Client: What chemical problem does this site pose? The target is the thiamine biosynthesis protein ThiS from a Candidatus Bathyarchaeota archaeon, and the binder is a nanobody.

Target sequence: MSKEERIQPVKIIIPKNEKSLRNLLKENNVLIQVKNGHRIVLMEGKSLTDLDQVIPLGKKIVVISFSVLGGG

Starting nanobody: QVQLQESGGGSVQAGGSLTLSCAASGYTDNTYIIGWFRQAPGKENEGVAAIVSRDNGTTYADSVKGRFTISRDNAKDTVYLRMNSLKPEDTAIYYCASIVLLEDGETVRTYWGQGTQVTVSS

Predicted structure:
């Protein structure tokens, strides 16, 4: 069976206070993987690339891993 | 149901170029990421490049930045990986893969193509 079921390829982050994307990703241990292109960050279906942009309280951030999906 | 079919693999000398294509079908209106992974003998699978359907945002692995370009033909749902300045280390099976974000915004489904071999001779 080559179709892969999800094994934590997605991390959902909902900030409990307003903070920069950089700090949010750092707190969740994914900043390095985002900076080196191994993970993609989405908010409301669109990619986020500005690490200094501020993420409002309660906005859902979806972090998707390409390197973790490699078991295809 | 999403279906992905790669093409364009082959053999090339170091310094050469190849373009891989991924024909995709079966998408709905969901946001999806589509891109390329590769696996070389004796190495872990690695993500190469990806593009986001909604805004065409791109990402690249550090090992290919400046040499590889991902692009998408929106009208045909086809994604391309243009590979320039190829090195023997780029030798691998390249897979087209897609991640579809479902309507709840939290659940994804993943889809993989069958893979296409790229061989770079020194």
């Amino acid at each position: 069976m080559s179709k892969e079921e999800r094994i934590q390829p997605v991390k959902i982050i909902i900030p409990k206070n307003e903070k920069s994307l950089r700090n949010l990703l750092k707190e969740n241990n994914v900043l390095i993987q985002v900076k080196n292109g191994h993970r993609i960050v989405l908010m409301e279906g669109k990619s986020l690339t500005d690490l200094d942009q501020v993420i409002p309280l309660g906005k859902k951030i979806v972090v998707i891993s390409f390197s973790v999906l490699g078991g295809g | 149901q999403v279906q992905l079919q790669e093409s364009g693999g082959g053999s090339v000398q170091a310094g050469g170029s190849l373009t891989l294509s991924c024909a995709a079908s079966g998408y709905t209106d969901n946001t999806y990421i589509i891109g390329w992974f590769r696996q070389a003998p004796g190495k872990e699978n690695e993500g190469v490049a990806a593009i986001v359907s909604r805004d065409n945002g791109t990402t690249y692995a550090d090992s290919v930045k400046g040499r590889f370009t991902i692009s998408r033909d929106n009208a045909k749902d086809t994604v391309y990986l243009r590979m320039n300045s190829l090195k023997p280390e780029d030798t691998a099976i390249y897979y087209c893969a897609s991640i579809v974000l479902l309507e709840d915004g939290e659940t994804v489904r993943t889809y993989w193509g069958q893979g296409t071999q790229v061989t770079v001779s020194s």

Consultant: The site mixes hydrophobic side chains on strands with charged and polar residues nearby. A binder has to cover the greasy parts without burying polar groups that lack partners. Every complex here is a model, and every binding outcome is a prediction drawn from such models. Numbering runs sequentially along each chain, without an antibody scheme.

Client: With the starting design as the incumbent, how does I33→S + V108→D fare?

Consultant: The calculation disfavors it. In the incumbent, I33 of CDR1 rests on target I40 and I64, and V108 of CDR3 on target V10. The variant has no reliable pose, but polar replacements plausibly suit these hydrophobic partners poorly.

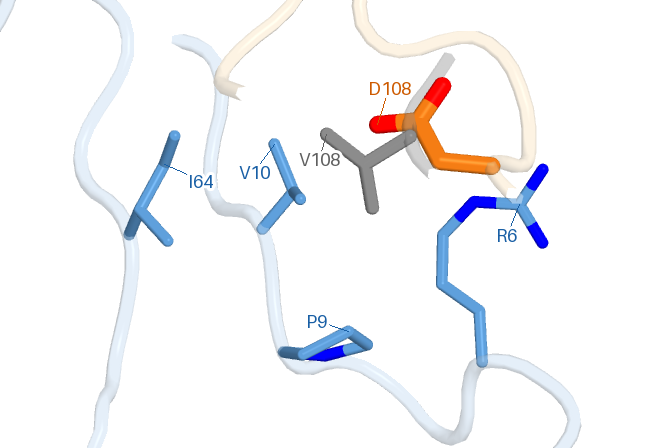
V108→D is overlaid on the earlier pose near target R6, P9, V10 and I64, with the old side chain gray, the new one orange and target residues blue. Dashes in these pictures mark polar contacts in a single prediction; the text counts only contacts that most of the models share.

Client: What about R109→T?

Consultant: Predicted binding is essentially unchanged. Neither side chain at this CDR3 position keeps a steady contact with the target, so the incumbent stays.

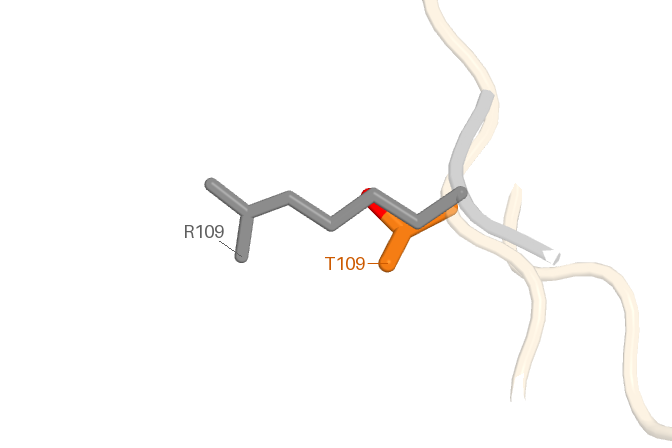
R109→T is shown with no target residue near enough to draw.

Client: And V52→T + T110→I?

Consultant: It is predicted to destabilize the complex. Binder V52 in CDR2 lies against target L42, while T110 in CDR3 only grazes target K3. The variant cannot be placed with confidence, and the blame cannot be divided.

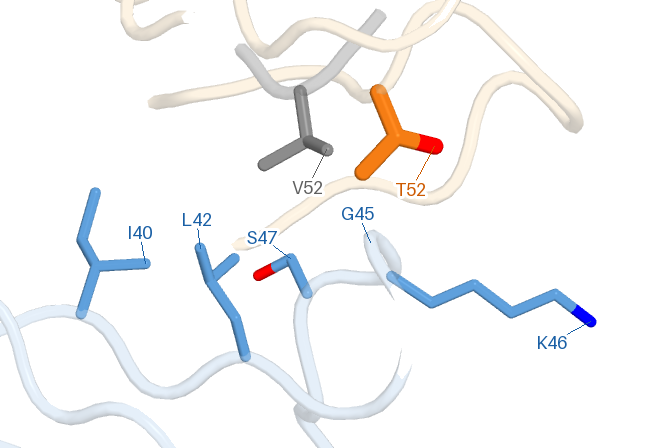
V52→T is shown among target I40, L42, G45, K46 and S47.

Client: How does L101→V + E106→M do in CDR3?

Consultant: It is predicted to weaken binding. Binder L101 brushes target L42 and V62, and E106 lies on target I12 while forming a salt bridge with K60. Methionine cannot keep that bridge, but without a dependable pose the cause stays open.

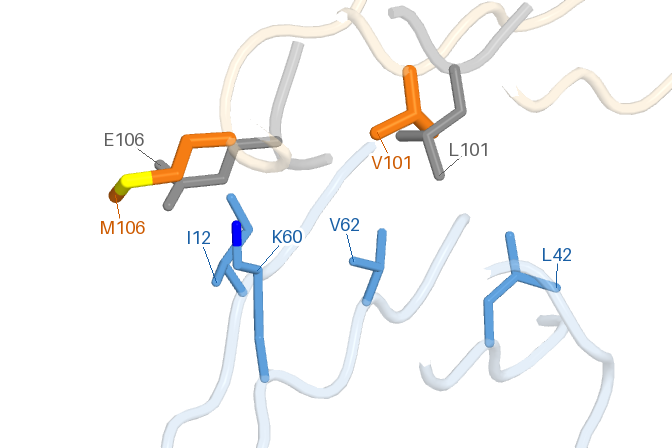
E106→M and L101→V appear with target I12, L42, K60 and V62.

Client: What does D104→I + E106→Q do?

Consultant: This variant is disfavored. Both binder acids engage target K60, D104 through a backbone hydrogen bond and E106 through its charge. Neutralizing them beside a lysine may be costly, though no trustworthy pose emerges to show it.

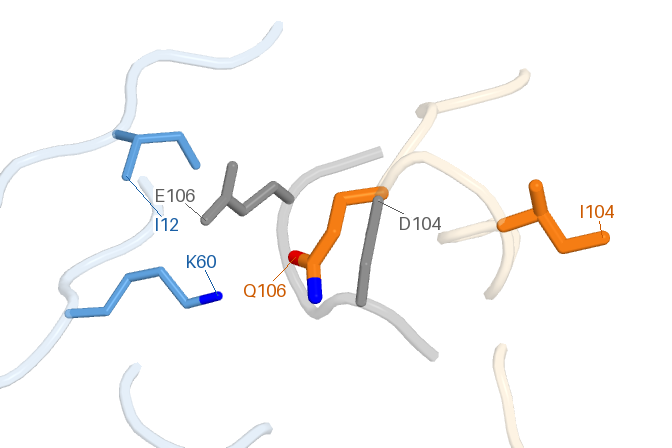
E106→Q and D104→I are overlaid on the earlier pose beside target I12 and K60.

Client: And N30→D + T107→S?

Consultant: The calculation favors it, and it becomes the incumbent. Position 30 in CDR1 makes no steady contact either way. In CDR3, serine just reaches target Q8, where threonine has no lasting contact. So little change hardly explains the gain.

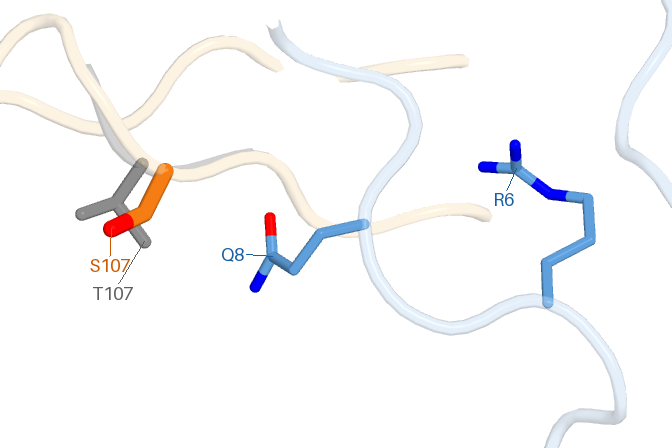
T107→S is shown near target R6 and Q8.

Client: What happens with E106→D alone?

Consultant: It is predicted to weaken binding. In this incumbent, E106 only skims target V10 and I12, whereas aspartate forms a salt bridge with target K60. The contacts don't explain the loss, but they warn that a new ion pair guarantees nothing.

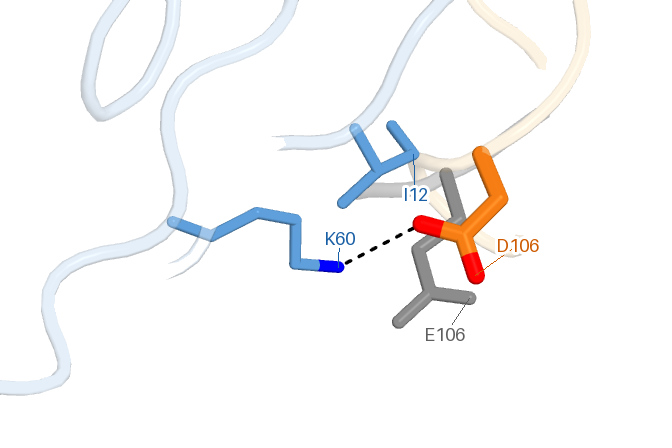
E106→D is shown with target I12 and K60.

Client: How about I33→M + I99→Y?

Consultant: It is predicted to destabilize the complex greatly. Binder I33 covers target I40, I64 and F66, and I99 in CDR3 shares the latter two. A longer chain and a bulky ring may crowd this patch, although the variant yields no reliable pose.

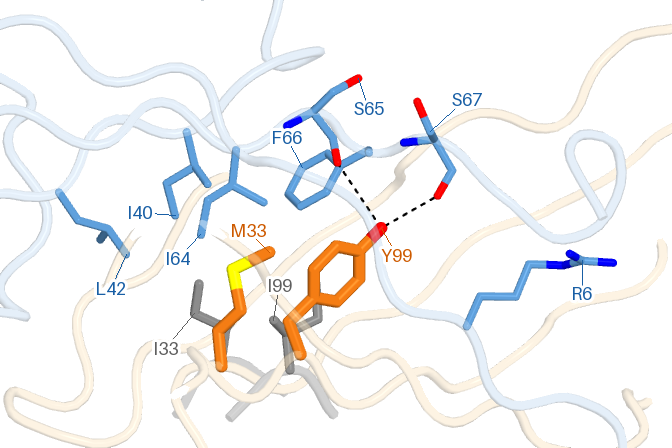
I99→Y and I33→M appear among target R6, I40, L42, I64, S65, F66 and S67.

Client: And D104→T + V108→D?

Consultant: The calculation strongly disfavors it. Binder D104 now barely reaches target K60, while V108 sits on target V10 and I64. Again no pose is dependable. Both variants carrying D108 lose, which suggests a charge is unwelcome there, though neither isolates it.

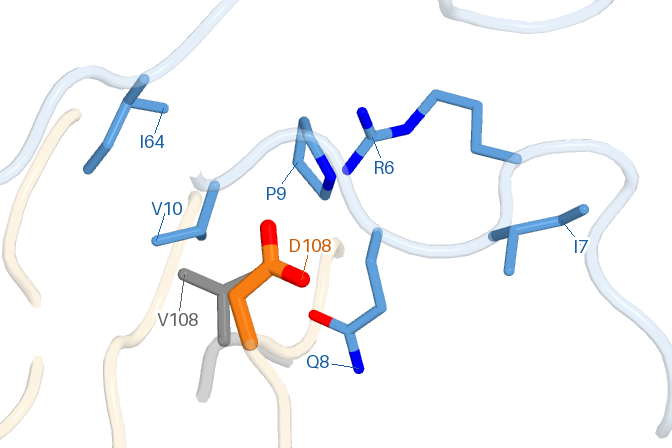
V108→D is overlaid on the earlier pose near target R6, I7, Q8, P9, V10 and I64.

Client: What about S107→T?

Consultant: This reversal is predicted to weaken binding, and the light touch on target Q8 disappears. Because it stands alone, it supports a real contribution from serine, perhaps because threonine's extra methyl constrains the loop.

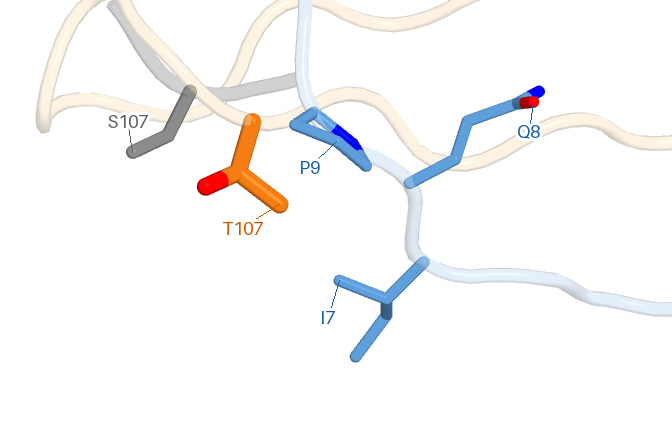
S107→T is shown beside target I7, Q8 and P9.

Client: How does D55→N fare in CDR2?

Consultant: It is predicted to stabilize the complex and becomes the incumbent. Aspartate lies against target K46 and hydrogen-bonds to both the side chain and backbone of target S47. Asparagine keeps the backbone bond and rests on both residues. A neutral amide may be cheaper to bury here. Elsewhere, binder G47 gains a backbone hydrogen bond with target F66, as binder I33 and I99 lose touch with that ring.

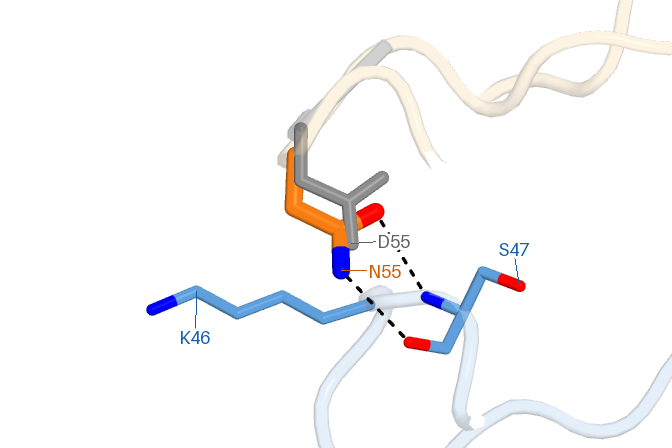
D55→N is shown with target K46 and S47.

Client: And V52→T + Y111→R?

Consultant: The pair is predicted to strengthen binding, so it takes over as incumbent. In CDR3, tyrosine merely leans on target E5, while arginine adds a salt bridge. Binder V52 touches target L42, K46 and S47, but threonine keeps only S47, and binder I33 picks up L42. Framework W112 also gains a backbone hydrogen bond with target E4. The charge pairing is an attractive explanation, but neither substitution is isolated. V52→T has now appeared in both a loss and a gain, so its company matters.

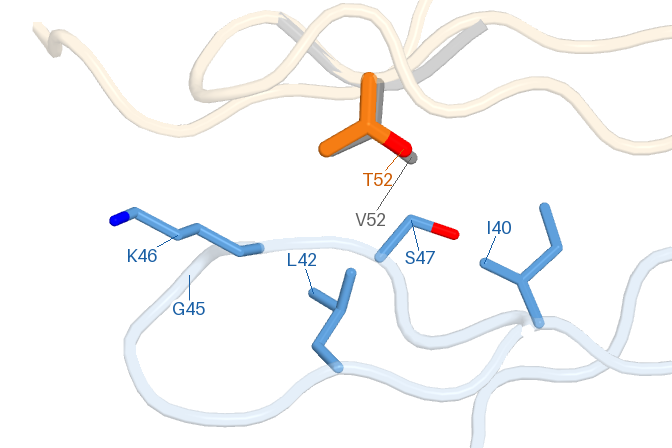
V52→T appears among target I40, L42, G45, K46 and S47.

Client: What does I33→R + G57→A do?

Consultant: It is heavily disfavored. Arginine keeps target I40 and hydrogen-bonds to target S47, but gives up L42. Position 57 in CDR2 grazes S47 either way. The backbone bond from binder G47 to target F66 also goes. A charge probably fits this hydrophobic patch badly.

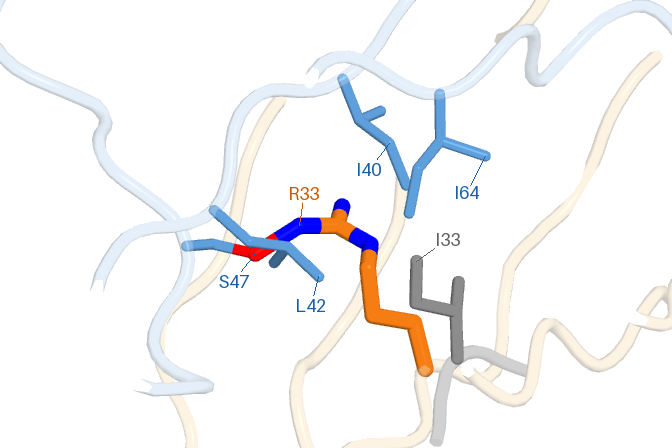
I33→R is shown with target I40, L42, S47 and I64.

Client: And G57→R + S107→R?

Consultant: The calculation predicts much weaker binding. Light touches become fuller contacts, R57 on target S47 and R107 on target I7, Q8 and P9. Yet binder I33 loses target L42, and framework F37 and N45 lose target V68. The added bulk may shift the binder off its better contacts.

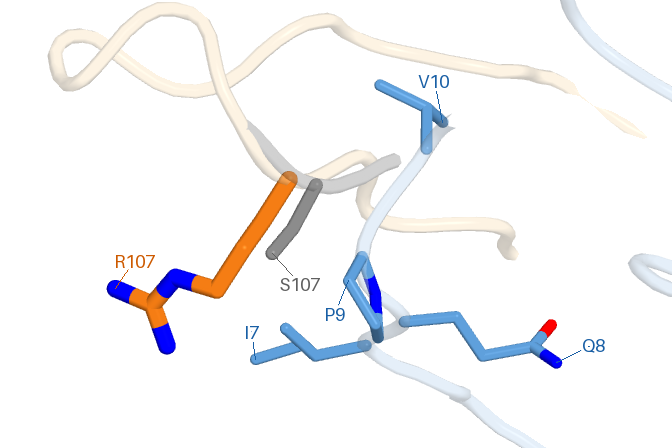
S107→R is shown against target I7, Q8, P9 and V10.

Client: How about R54→L + E106→M?

Consultant: Predicted stability stays about level, and the incumbent remains. In CDR2, leucine still covers target G45 and K46 but lacks arginine's hydrogen bond to the backbone of target E44. Methionine loses target I12 while keeping the backbone bond to target V10. Unless the effects cancel, neither charge seems essential in this design.

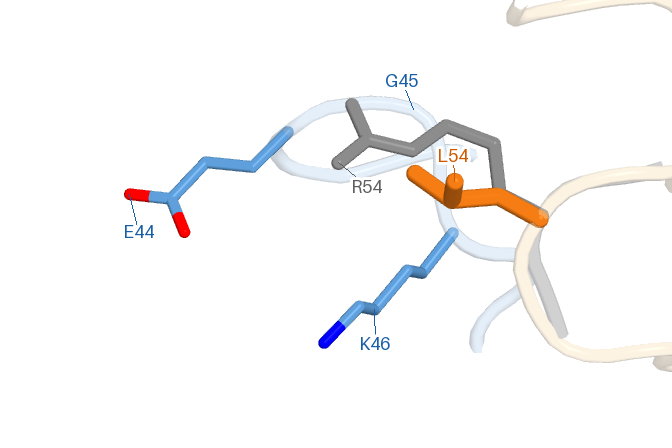
R54→L is shown beside target E44, G45 and K46.

Client: What about I34→V + R111→Y?

Consultant: It is predicted to destabilize the complex. Position 34 in CDR1 has no steady target contact in either form. Tyrosine stays on target E5 without the salt bridge, and the contacts of binder I33 with target L42, and of binder F37 and N45 with target V68, lapse. This fits a useful role for R111, though I34→V could contribute.

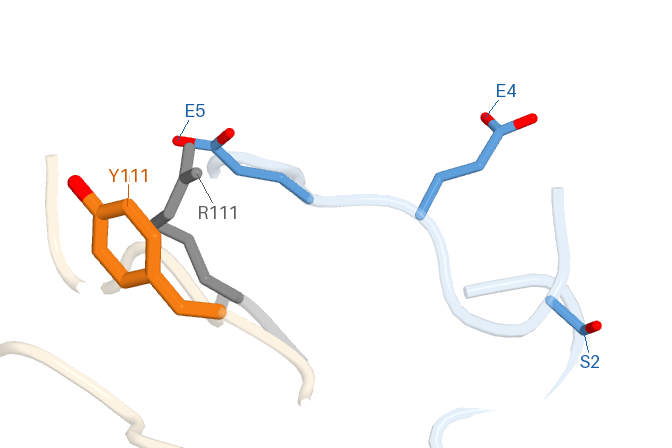
R111→Y appears near target S2, E4 and E5.

Client: And R54→K + N55→R?

Consultant: It is strongly disfavored. Binder R54 and N55 hydrogen-bond to the backbone of target E44 and S47, respectively, and both lie against target K46. No confident placement emerges for the variant. Since position 54 appears to accept leucine, I suspect the long, positive R55 beside that lysine.

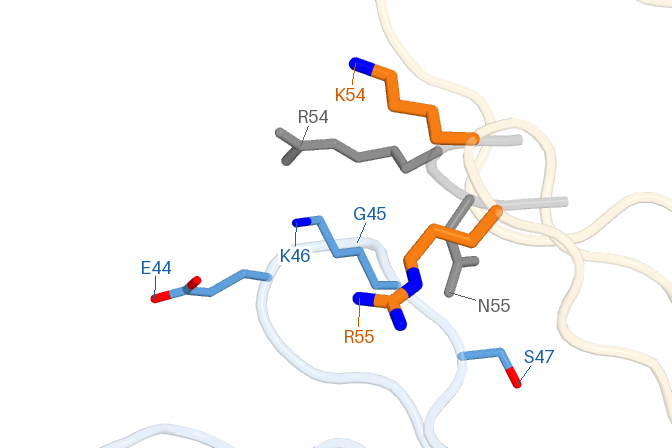
R54→K and N55→R are shown with target E44, G45, K46 and S47.

Client: How does I33→L + T59→V do?

Consultant: It is predicted to weaken binding sharply. In CDR2, valine keeps threonine's contacts with target G37 and I40. Leucine holds target I40 but loses L42, and binder G47 loses its backbone bond to target F66. Isoleucine's branching may matter, although the lost hydroxyl at 59 could too.

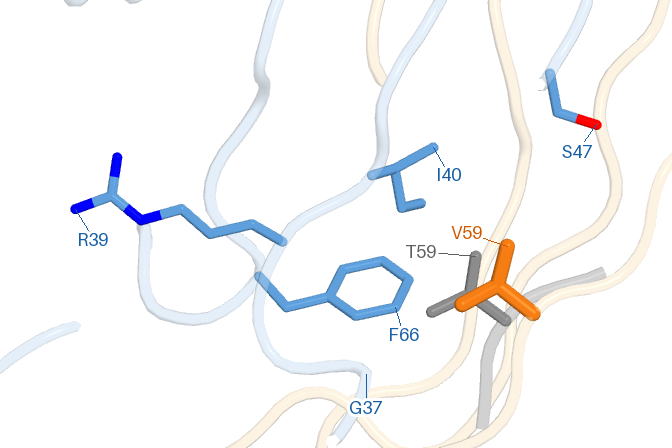
T59→V is shown among target G37, R39, I40, S47 and F66.

Client: And I33→V?

Consultant: The calculation disfavors it by a wide margin. Valine barely reaches target I40 and misses L42, while binder F37 and W112 lose target V68 and L69, respectively. This substitution stands alone, so the loss traces to a single missing carbon, probably needed to fill the patch.

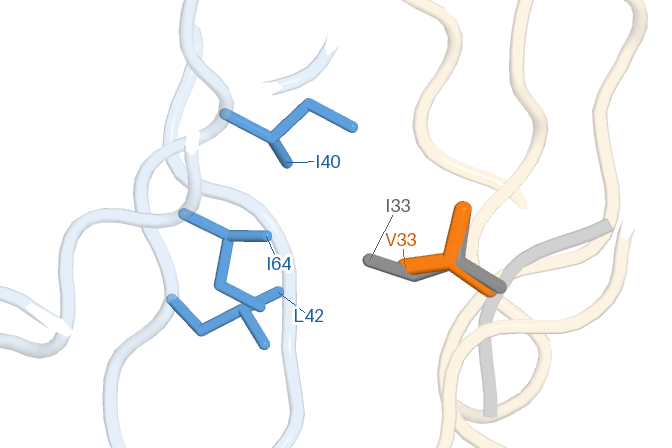
I33→V is shown with target I40, L42 and I64.

Client: Which design comes out best overall?

Consultant: The incumbent, carrying N30→D + V52→T + D55→N + T107→S + Y111→R. It is predicted to bind far more strongly than the start, and its modeled interface is confident.

Final nanobody: QVQLQESGGGSVQAGGSLTLSCAASGYTDDTYIIGWFRQAPGKENEGVAAITSRNNGTTYADSVKGRFTISRDNAKDTVYLRMNSLKPEDTAIYYCASIVLLEDGESVRTRWGQGTQVTVSS

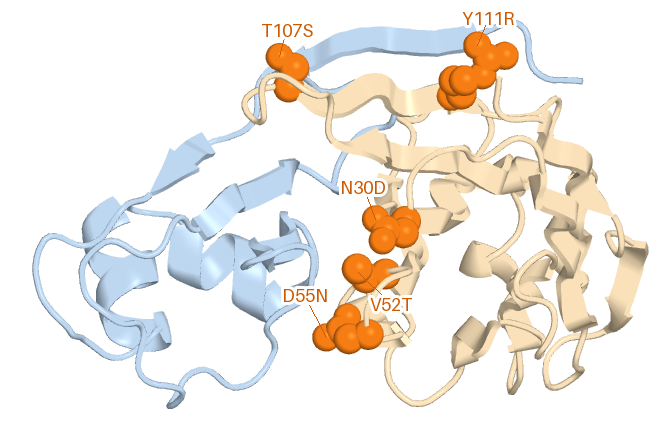
The whole final complex shows the target in pale blue, the binder in pale orange and the side chains changed from the start as orange spheres.

Client: So what does this target want from a binder?

Consultant: The predictions favor precisely sized hydrophobic side chains flanked by backbone hydrogen bonds. On the binder, they favor isoleucine at 33 against target I40 and L42, and keep V108 on target V10 and I64 and I99 on target F66. Binder E106, V108, T110 and W112 pair their backbones with target V10, Q8, R6 and E4. Framework F37, N45 and G47 hold the target stretch from F66 to L69, though no variant tests them directly.

Around that core, the predictions favor a neutral amide at binder 55 for target S47, a small serine at 107 and, less certainly, arginine at 111 for target E5. They disfavor every variant that replaces I33, puts a charge at 108 or brings arginine to 55, 57 or 107, though most of those changes come paired with another. They also give no reason to chase an extra salt bridge or contact at the expense of the existing fit.